Client: What are the two proteins, and how does the starting design sit?

Consultant: The target is a bacterial methylated-DNA--[protein]-cysteine S-methyltransferase, and the binder is a 64-residue minibinder with three helices. All structures and binding outcomes here come from computation, and none is a measurement.

Target: MTPARKELAEYFEKAGQEFTCETVFTEGTEFEKKVWETLKEIPYGETRTYKWLAEKIGKPHAFRAVGNALSKNPIPIIFPCHRIIETDGSIGGYSPGVNIKRRLLAIEYYTKKN

Starting design: MSGEEFLRNMGKILLELVKKGKITSKEEMYETMFRMLNAYERFEKTGNEEELIKALLKEVEKIQ

Computed backbone of the complex, before any changes:
């Protein structure tokens, strides 16, 4: 382990217990929070659809509301909204920009581990 | 550094920057994400992990 890699690991070891839902959620409706928390169920390297998400939260017809909640995601990556795509397999939208979404998905696709 | 480890580190950095008030707009968030993703792309091309980690630490220094 290089000195730089060790420094990075030590920093996150000190901070690493702060990623609970309580430490991340500062604002948001109960619906929005449910959407963001449900995103964490999607494993690295996998995708799900807007339809799956709406059904998972018990509101199977709330597609526009789900999309709006995803656009308000307070912490990308931690809440992996990039893993939600259209039912037809097309990428869909992404608040940071579709190019970032494509890069994130590419990283996960090519580095997926079981 | 694997892609999964990189994304985990990026997520942690973004979270800390937001919590400390160092990212206060979507534009700052996207720019920060771009910088780290660009560093990862360079690492994929060169194999220079130390350069990647130093780029991540540069973002971490803003938390201080």
């Amino acid at each position: 382990m290089t000195p730089a890699r060790k420094e990075l690991a030590e920093y996150f070891e000190k901070a690493g217990q702060e990623f609970t839902c309580e430490t991340v959620f500062t604002e948001g409706t109960e619906f929005e929070k449910k959407v963001w928390e449900t995103l964490k169920e999607i494993p690295y390297g996998e995708t799900r659809t807007y339809k799956w998400l709406a059904e998972k939260i018990g509101k199977p017809h709330a597609f526009r509301a789900v999309g709006n909640a995803l656009s308000k995601n307070p912490i990308p990556i931690i809440f992996p909204c990039h893993r939600i795509i259209e039912t037809d397999g097309s990428i869909g939208g992404y608040s940071p920009g579709v190019n970032i979404k494509r890069r994130l998905l590419a990283i996960e696709y090519y580095t997926k581990k079981n | 550094m694997s892609g999964e480890e990189f994304l985990r580190n990026m997520g942690k950095i973004l979270l800390e920057l937001v919590k400390k008030g160092k990212i206060t707009s979507k534009e700052e968030m996207y720019e920060t994400m771009f910088r780290m993703l660009n560093a990862y792309e360079r690492f994929e091309k060169t194999g220079n992990e130390e350069e990647l980690i130093k780029a991540l630490l540069k973002e971490v220094e803003k938390i201080q």

The binder's first helix runs past target Tyr44, Ile107, Ile77, Phe12 and Phe19. Its second covers target Pro76, Pro96 and Ile100 and makes polar contacts with Arg103. Its third lies along the target's N-terminal helix, from Ala4 to Tyr11.

Client: Step one is Tyr30Phe/Ile63Val. Binder Tyr30 hydrogen-bonds to target Ser95 and rests on it and Pro96, while Ile63 touches target Tyr11. What happens?

Consultant: Predicted binding is about the same. Phe30 loses the hydrogen bond but adds target Ile100, and Val63 hardly reaches Tyr11. The tyrosine hydroxyl seems dispensable, and the starting design remains the current lead.

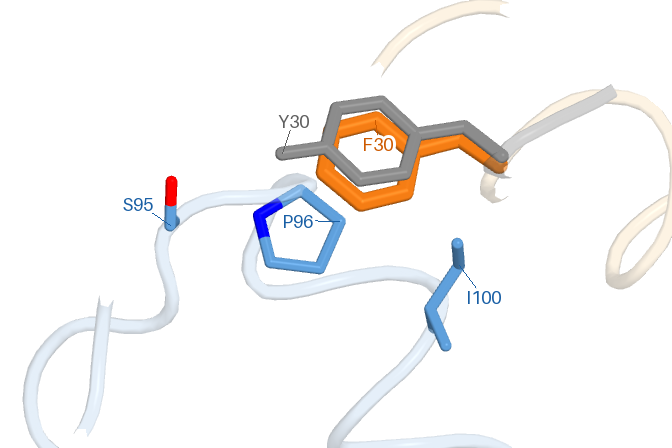
Tyr30Phe beside target Ser95, Pro96 and Ile100, with the old side chain gray, the new one orange and target residues blue. The close-ups each come from a single predicted structure, whose polar contacts are dashed; only those that persist from model to model count as bonds in the text.

Client: What about Gly11Leu/Leu37Arg? Gly11 grazes target Ile75, Ile77 and Ile78. Leu37 lies against target Ile100 and Leu104, its backbone hydrogen-bonded to Arg103.

Consultant: This is predicted to bind much more weakly, with no reliable placement on the target. Leucine may not fit where glycine sat, and arginine would bring positive charge to a greasy patch beside target Arg103. Either could be responsible.

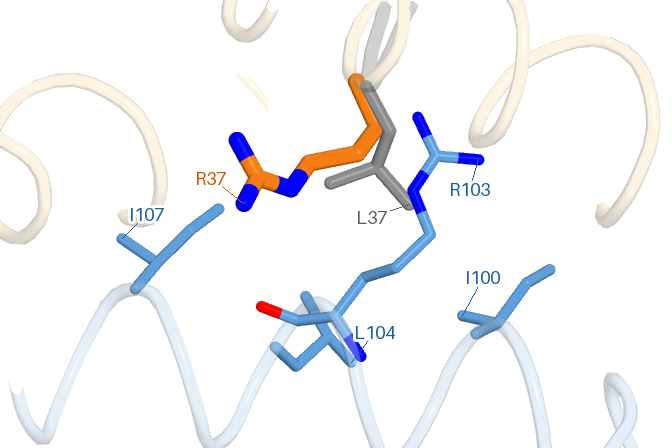
Leu37Arg, laid onto the earlier design's pose, near target Ile100, Arg103 and Leu104.

Client: Next is Glu5Trp/Lys12Phe/Ile63Tyr. Glu5 forms a salt bridge with target Arg5, Lys12 lies on target Phe12 and Phe19, and Ile63 on target Tyr11.

Consultant: The prediction hardly moves. Trp5 trades the salt bridge for packing on target Arg5 and Leu8, the binder's new Phe12 meets target Phe12 and Ile78, and Tyr63 hydrogen-bonds to target Tyr11. Gains and losses may cancel.

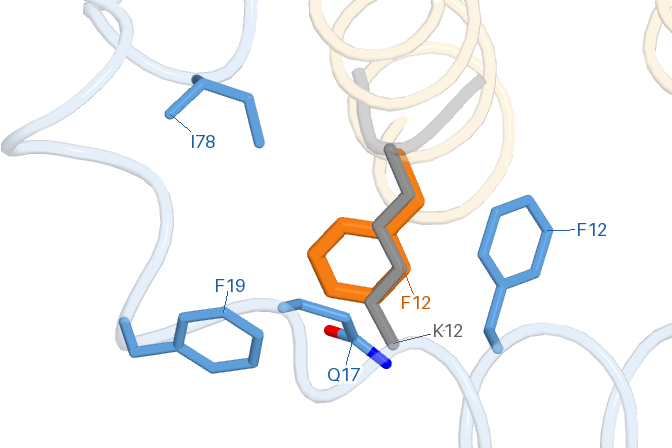
Lys12Phe among target Phe12, Phe19 and Ile78.

Client: And Leu37Ala/Glu41Ser? Leu37 covers target Ile100 and Leu104, and Glu41 pairs with target Arg103.

Consultant: That variant is predicted to bind more weakly. Ala37 keeps only the backbone hydrogen bond to Arg103, and Ser41 offers a neutral hydrogen bond in place of the salt bridge. Lost hydrophobic burial and lost charge pairing probably both matter, though this step cannot separate them.

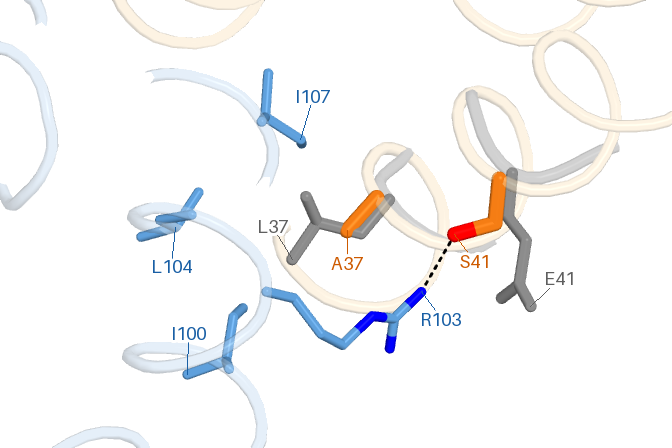
Leu37Ala/Glu41Ser near target Ile100, Arg103 and Leu104.

Client: Glu16Leu/Leu37His changes that same leucine, along with a glutamate close to the like charge of target Glu18.

Consultant: It is predicted to bind more weakly than the current lead. Leu16 gains target Phe12, Ala15 and Phe19, but His37 leaves Ile100 and Leu104 and rests only on target Arg103. Elsewhere, binder Lys20 pairs with target Glu18, while binder Glu61 nears target Glu7. I suspect the polar ring suits the hydrophobic patch poorly.

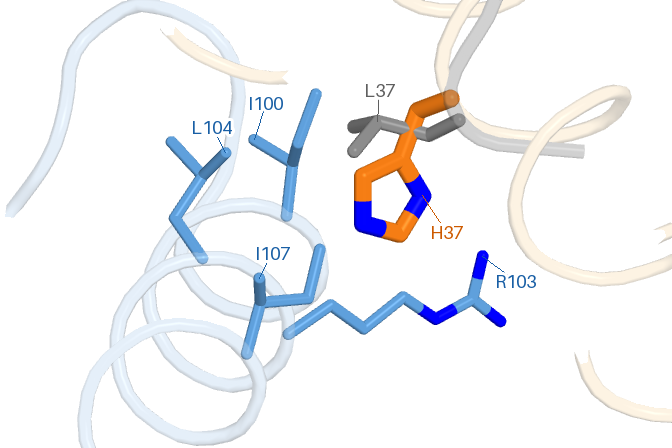
Leu37His near target Ile100, Arg103 and Leu104.

Client: How does Phe6Met/Ile53Asp fare? Phe6 touches target Ile107, and Ile53 sits against target Ala4, Arg5 and Leu8.

Consultant: Binding is expected to stay level. Met6 has no stable partner, while Asp53 keeps all three neighbors and adds a salt bridge to Arg5. That may offset the loss, and it suggests position 53 need not be hydrophobic.

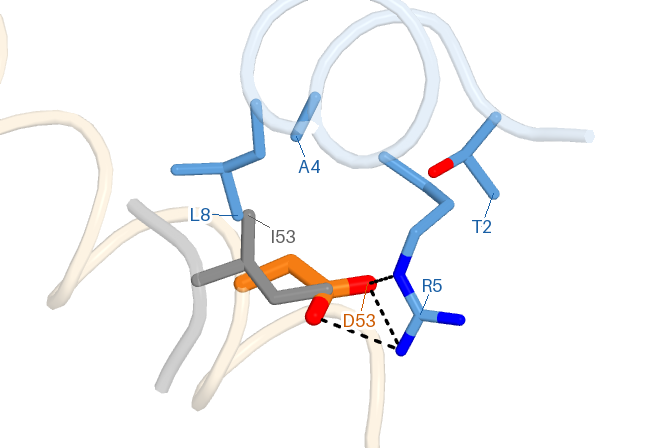
Ile53Asp beside target Ala4, Arg5 and Leu8.

Client: Then Tyr30Trp/Tyr40Phe. Tyr30 contacts target Ser95 and Pro96, and Tyr40 leans on target Ile107.

Consultant: There is no real change in the prediction. Trp30 gives up Ser95 and Pro96 for target Ile100, and Phe40 keeps Ile107. The ring at 40 seems to serve without its hydroxyl.

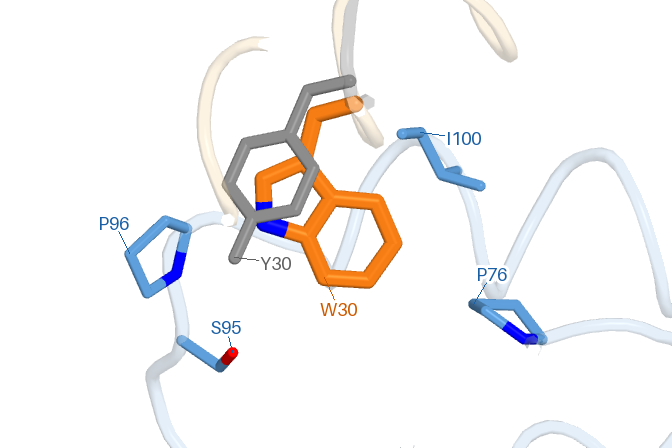
Tyr30Trp near target Ser95, Pro96 and Ile100.

Client: What of Glu4Phe/Leu7Glu? Glu4 rests on target Tyr44 with a backbone hydrogen bond, and Leu7 touches target Tyr44, Ile107 and Glu108.

Consultant: The pair is predicted to bind more tightly and becomes the current lead. Phe4 keeps both Tyr44 contacts. Binder Glu7 hydrogen-bonds to Tyr44 and packs against it, Leu104 and Glu108, despite sharing Glu108's charge. The backbone of binder Gly3 now bonds to target Tyr44 and Thr111. These added hydrogen bonds may anchor the start of the helix, but neither substitution can take sole credit.

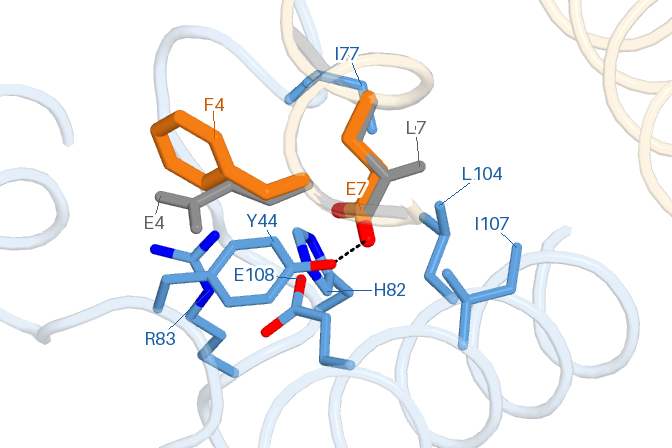
Glu4Phe/Leu7Glu near target Tyr44, Leu104, Ile107 and Glu108.

Client: On that background comes Asn9Phe/Lys12Met/Ile53Ala. Asn9 and Lys12 both touch target Phe12, and Ile53 meets target Ala4, Arg5 and Leu8.

Consultant: This design is predicted to bind more tightly, so all three carry forward. Phe9 spreads over target Leu8, Ala9 and Phe12, and Met12 reaches target Phe12 and Phe19. Ala53 keeps Ala4 and Arg5, while binder Glu50 gains a hydrogen bond to target Thr2. Plausibly, nonpolar side chains cover this hydrophobic face better, and the smaller alanine lets the third helix settle.

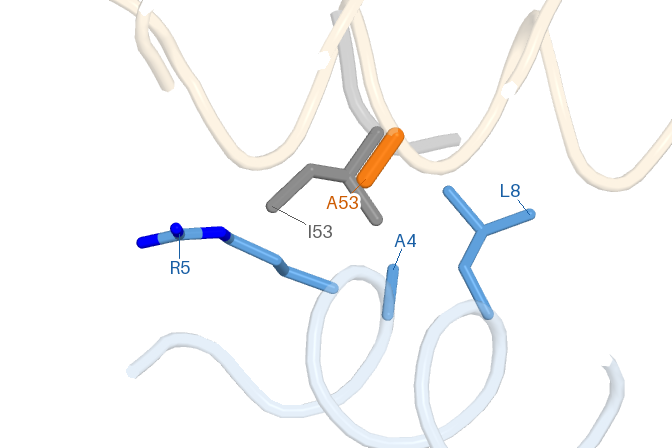
Ile53Ala beside target Ala4, Arg5 and Leu8.

Client: And Gly3Arg/Glu50Phe? Gly3 makes those backbone bonds to target Tyr44 and Thr111. Glu50 hydrogen-bonds to target Thr2 and the backbone of Ala4.

Consultant: The result is predicted to bind far more weakly. Arg3 lies on target Ile107 and Tyr110, and Phe50 on Ala4, but the hydrogen bonds at both positions vanish, as does the one from binder Phe4 to Tyr44. The new packing seems a poor substitute for those polar anchors.

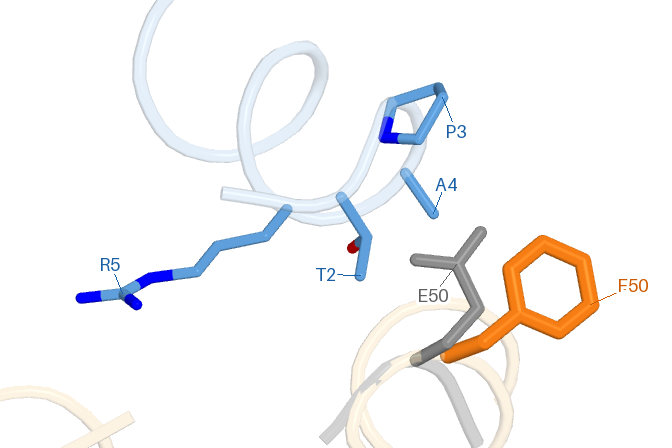
Glu50Phe near target Thr2, Pro3 and Ala4.

Client: Next, Gly11Ile/Tyr40His/Glu41Gln. Gly11 skims target Ile75, Ile77 and Ile78, Tyr40 touches target Ile107, and Glu41 pairs with target Arg103.

Consultant: This one is predicted to bind much more weakly, and no trustworthy pose emerges. Both variants that enlarge Gly11 behave this way, suggesting little room against the target's isoleucines. Still, a more polar ring at 40 and the lost charge at 41 could contribute.

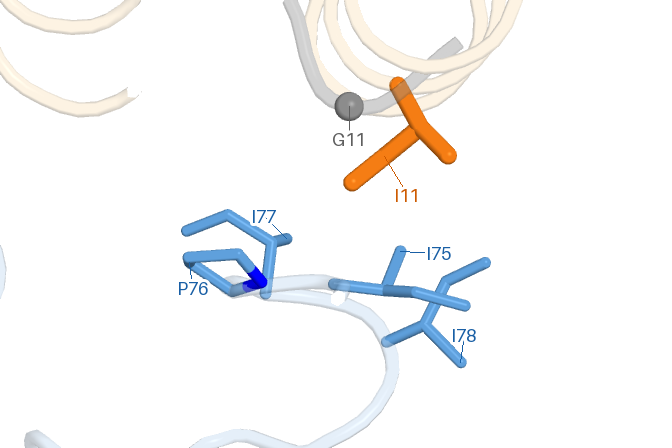
Gly11Ile facing target Ile75, Ile77 and Ile78.

Client: What happens with Met10Tyr/Leu37Met? Met10 contacts target Ile77. Leu37 now rests on target Ile100, with its backbone bond to Arg103.

Consultant: They are predicted to bind far more weakly together. Tyr10 still meets Ile77, but binder Met33 loses it, and Met37 shifts from Ile100 to target Arg103 and Leu104. A rigid ring may crowd the center of the interface, or position 37 may need leucine's branched shape.

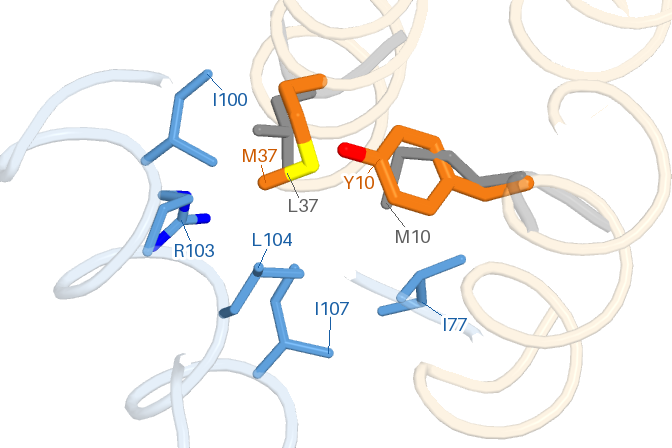
Met10Tyr/Leu37Met near target Ile77, Ile100, Arg103 and Leu104.

Client: Then Gly3Leu/Glu41Met, at the backbone contact with target Tyr44 and Thr111 and the salt bridge to target Arg103.

Consultant: The design is predicted to bind much more weakly, and its position on the target is uncertain. As with arginine, a side chain at 3 may obstruct the backbone's close approach. Methionine also cannot pair with Arg103, so the cause is not isolated.

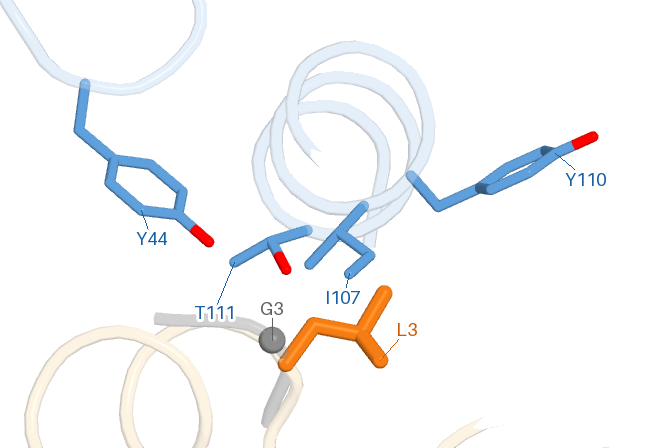
Gly3Leu near target Tyr44, Ile107 and Thr111.

Client: How about Tyr30Ser/Phe34Glu? In the current lead, Tyr30 lies on target Ser95 and Pro96, and Phe34 only brushes target Arg103.

Consultant: This variant is predicted to bind more tightly and takes over as the current lead. Ser30 touches Pro96 and hydrogen-bonds to its backbone, and Glu34 packs against target Ile100. Binder Lys26 and Met29 gain target Ser95 and Pro96, respectively. Swapping among aromatics at 30 made little difference, so shedding bulk may let the helix approach this loop, though Glu34 could share the credit.

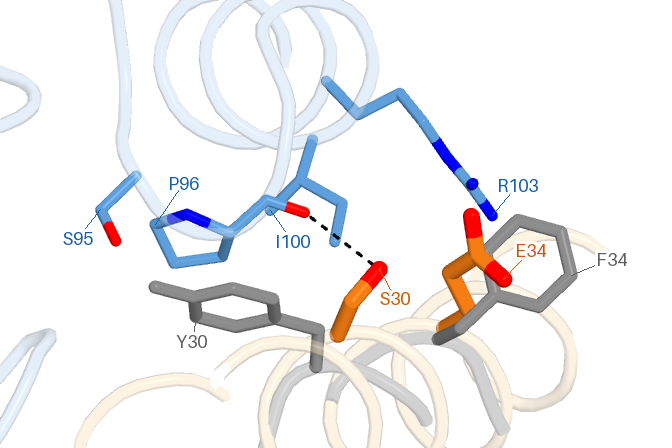
Tyr30Ser/Phe34Glu near target Ser95, Pro96, Ile100 and Arg103.

Client: And Met29Glu/Asn38Lys? Met29 lies across target Pro76 and Pro96, and Asn38 hydrogen-bonds to target Arg103.

Consultant: That is predicted to bind far more weakly, with no dependable pose to inspect. Glutamate would place a charge against two nonpolar proline rings, and lysine would face a positive arginine. Both are plausible penalties.

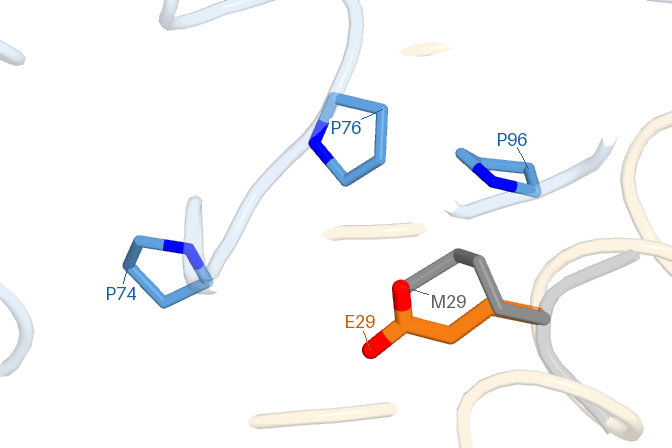
Met29Glu, laid onto the earlier design's pose, near target Pro74, Pro76 and Pro96.

Client: What about Met12Leu/Leu57Met? Met12 touches target Phe12 and Phe19, and Leu57 touches target Ala4, Glu7 and Leu8.

Consultant: Predicted binding is essentially unchanged, and the current lead stays. Leu12 keeps both phenylalanines, while Met57 gives up only Ala4. These sites appear to accept either hydrophobic shape.

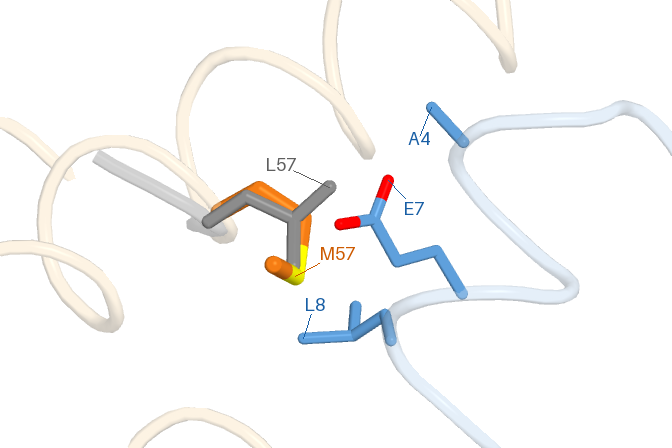
Leu57Met beside target Ala4, Glu7 and Leu8.

Client: Next is Glu16Gln/Tyr40Phe/Val60Ala. Glu16 hardly reaches target Phe19, Tyr40 rests on target Ile107, and Val60 on target Tyr11 and Phe12.

Consultant: It comes out about even in the prediction. Gln16 hydrogen-bonds to target Glu18, Phe40 holds Ile107, and Ala60 loses regular contact. Either Val60 contributes little or the new bond compensates.

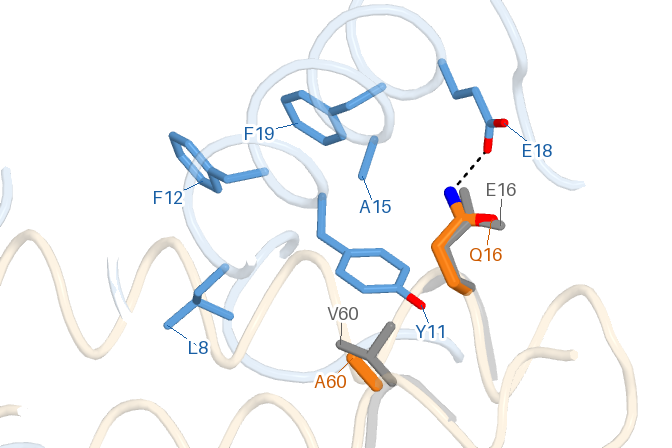
Glu16Gln/Val60Ala near target Tyr11, Phe12, Glu18 and Phe19.

Client: And Glu7Tyr/Ile13Phe/Met29Ile? Binder Glu7 hydrogen-bonds to target Tyr44 and touches Leu104 and Glu108. Ile13 meets target Phe12, and Met29 spans target Pro76 and Pro96.

Consultant: The trio is predicted to bind much more weakly. Tyr7 loses the Tyr44 hydrogen bond but forms others to target His82 and Glu108, and Phe13 keeps target Phe12. Ile29 loses Pro76, while binder Val18 and Glu34 lose target Ile75 and Ile100, respectively. The larger rings may push the helices off their seat, or isoleucine may lack methionine's reach.

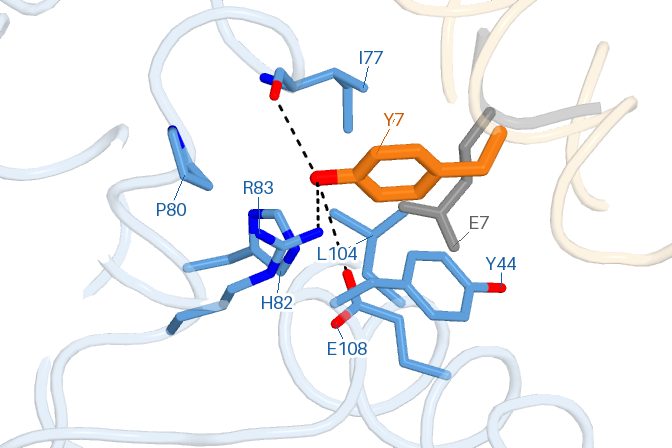
Glu7Tyr near target Tyr44, Ile77, His82 and Glu108.

Client: What does Phe4Gln/Phe9Tyr/Glu41Asp do? Phe4 contacts target Tyr44, Phe9 covers target Leu8, Ala9 and Phe12, and Glu41 pairs with target Arg103.

Consultant: It is predicted to bind about as tightly as the current lead. All those contacts survive, including the backbone bond to Tyr44 and the salt bridge. Position 4 apparently needs no ring, and a shorter acid serves at 41.

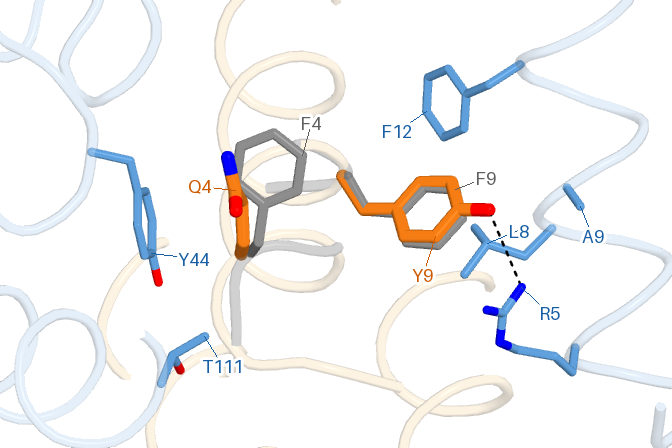
Phe4Gln/Phe9Tyr near target Leu8, Ala9, Phe12 and Tyr44.

Client: Which design is best overall?

Consultant: The one carrying Glu4Phe/Leu7Glu/Asn9Phe/Lys12Met/Tyr30Ser/Phe34Glu/Ile53Ala. It is predicted to bind much more tightly than the start, with a confidently modelled interface.

Final design: MSGFEFERFMGMILLELVKKGKITSKEEMSETMERMLNAYERFEKTGNEEELAKALLKEVEKIQ

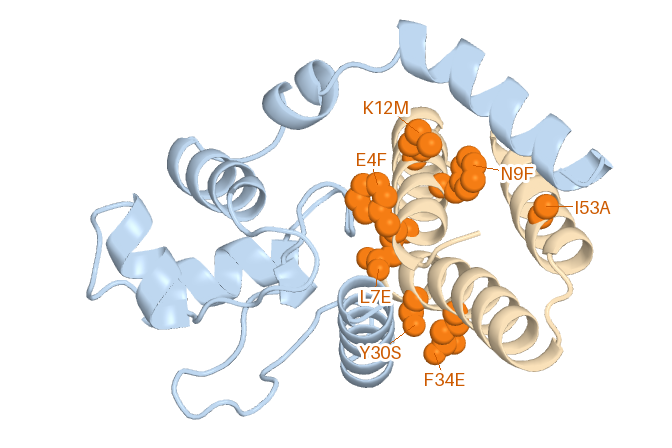
The whole final complex, with the target pale blue, the binder pale orange and side chains that differ from the start as orange spheres.

Client: So what does this target want from a binder?

Consultant: The predictions favor a hydrophobic center with polar anchors around it, though the substitutions came in groups, so individual roles are inferred. In the center, they favor binder Met10 on target Ile77, Met29 and Met33 over target Pro76 and Pro96, and Leu37 on target Ile100. An aromatic at 9 and methionine or leucine at 12 suit the face around target Phe12, and tyrosine or phenylalanine at 40 suits target Ile107.

Around that, they favor binder Glu7 bonding to target Tyr44, Glu50 to target Thr2, a small serine at 30 against target Pro96, and Asn38 plus an acid at 41 facing target Arg103. Binder positions 4, 53, 57, 60 and 63 look more forgiving.

They disfavor bulky replacements for binder Gly3 or Gly11, larger rings at 7, 10 or 13, replacing Met29 or Leu37, removing the charge at 41, and placing positive side chains beside target Arg103.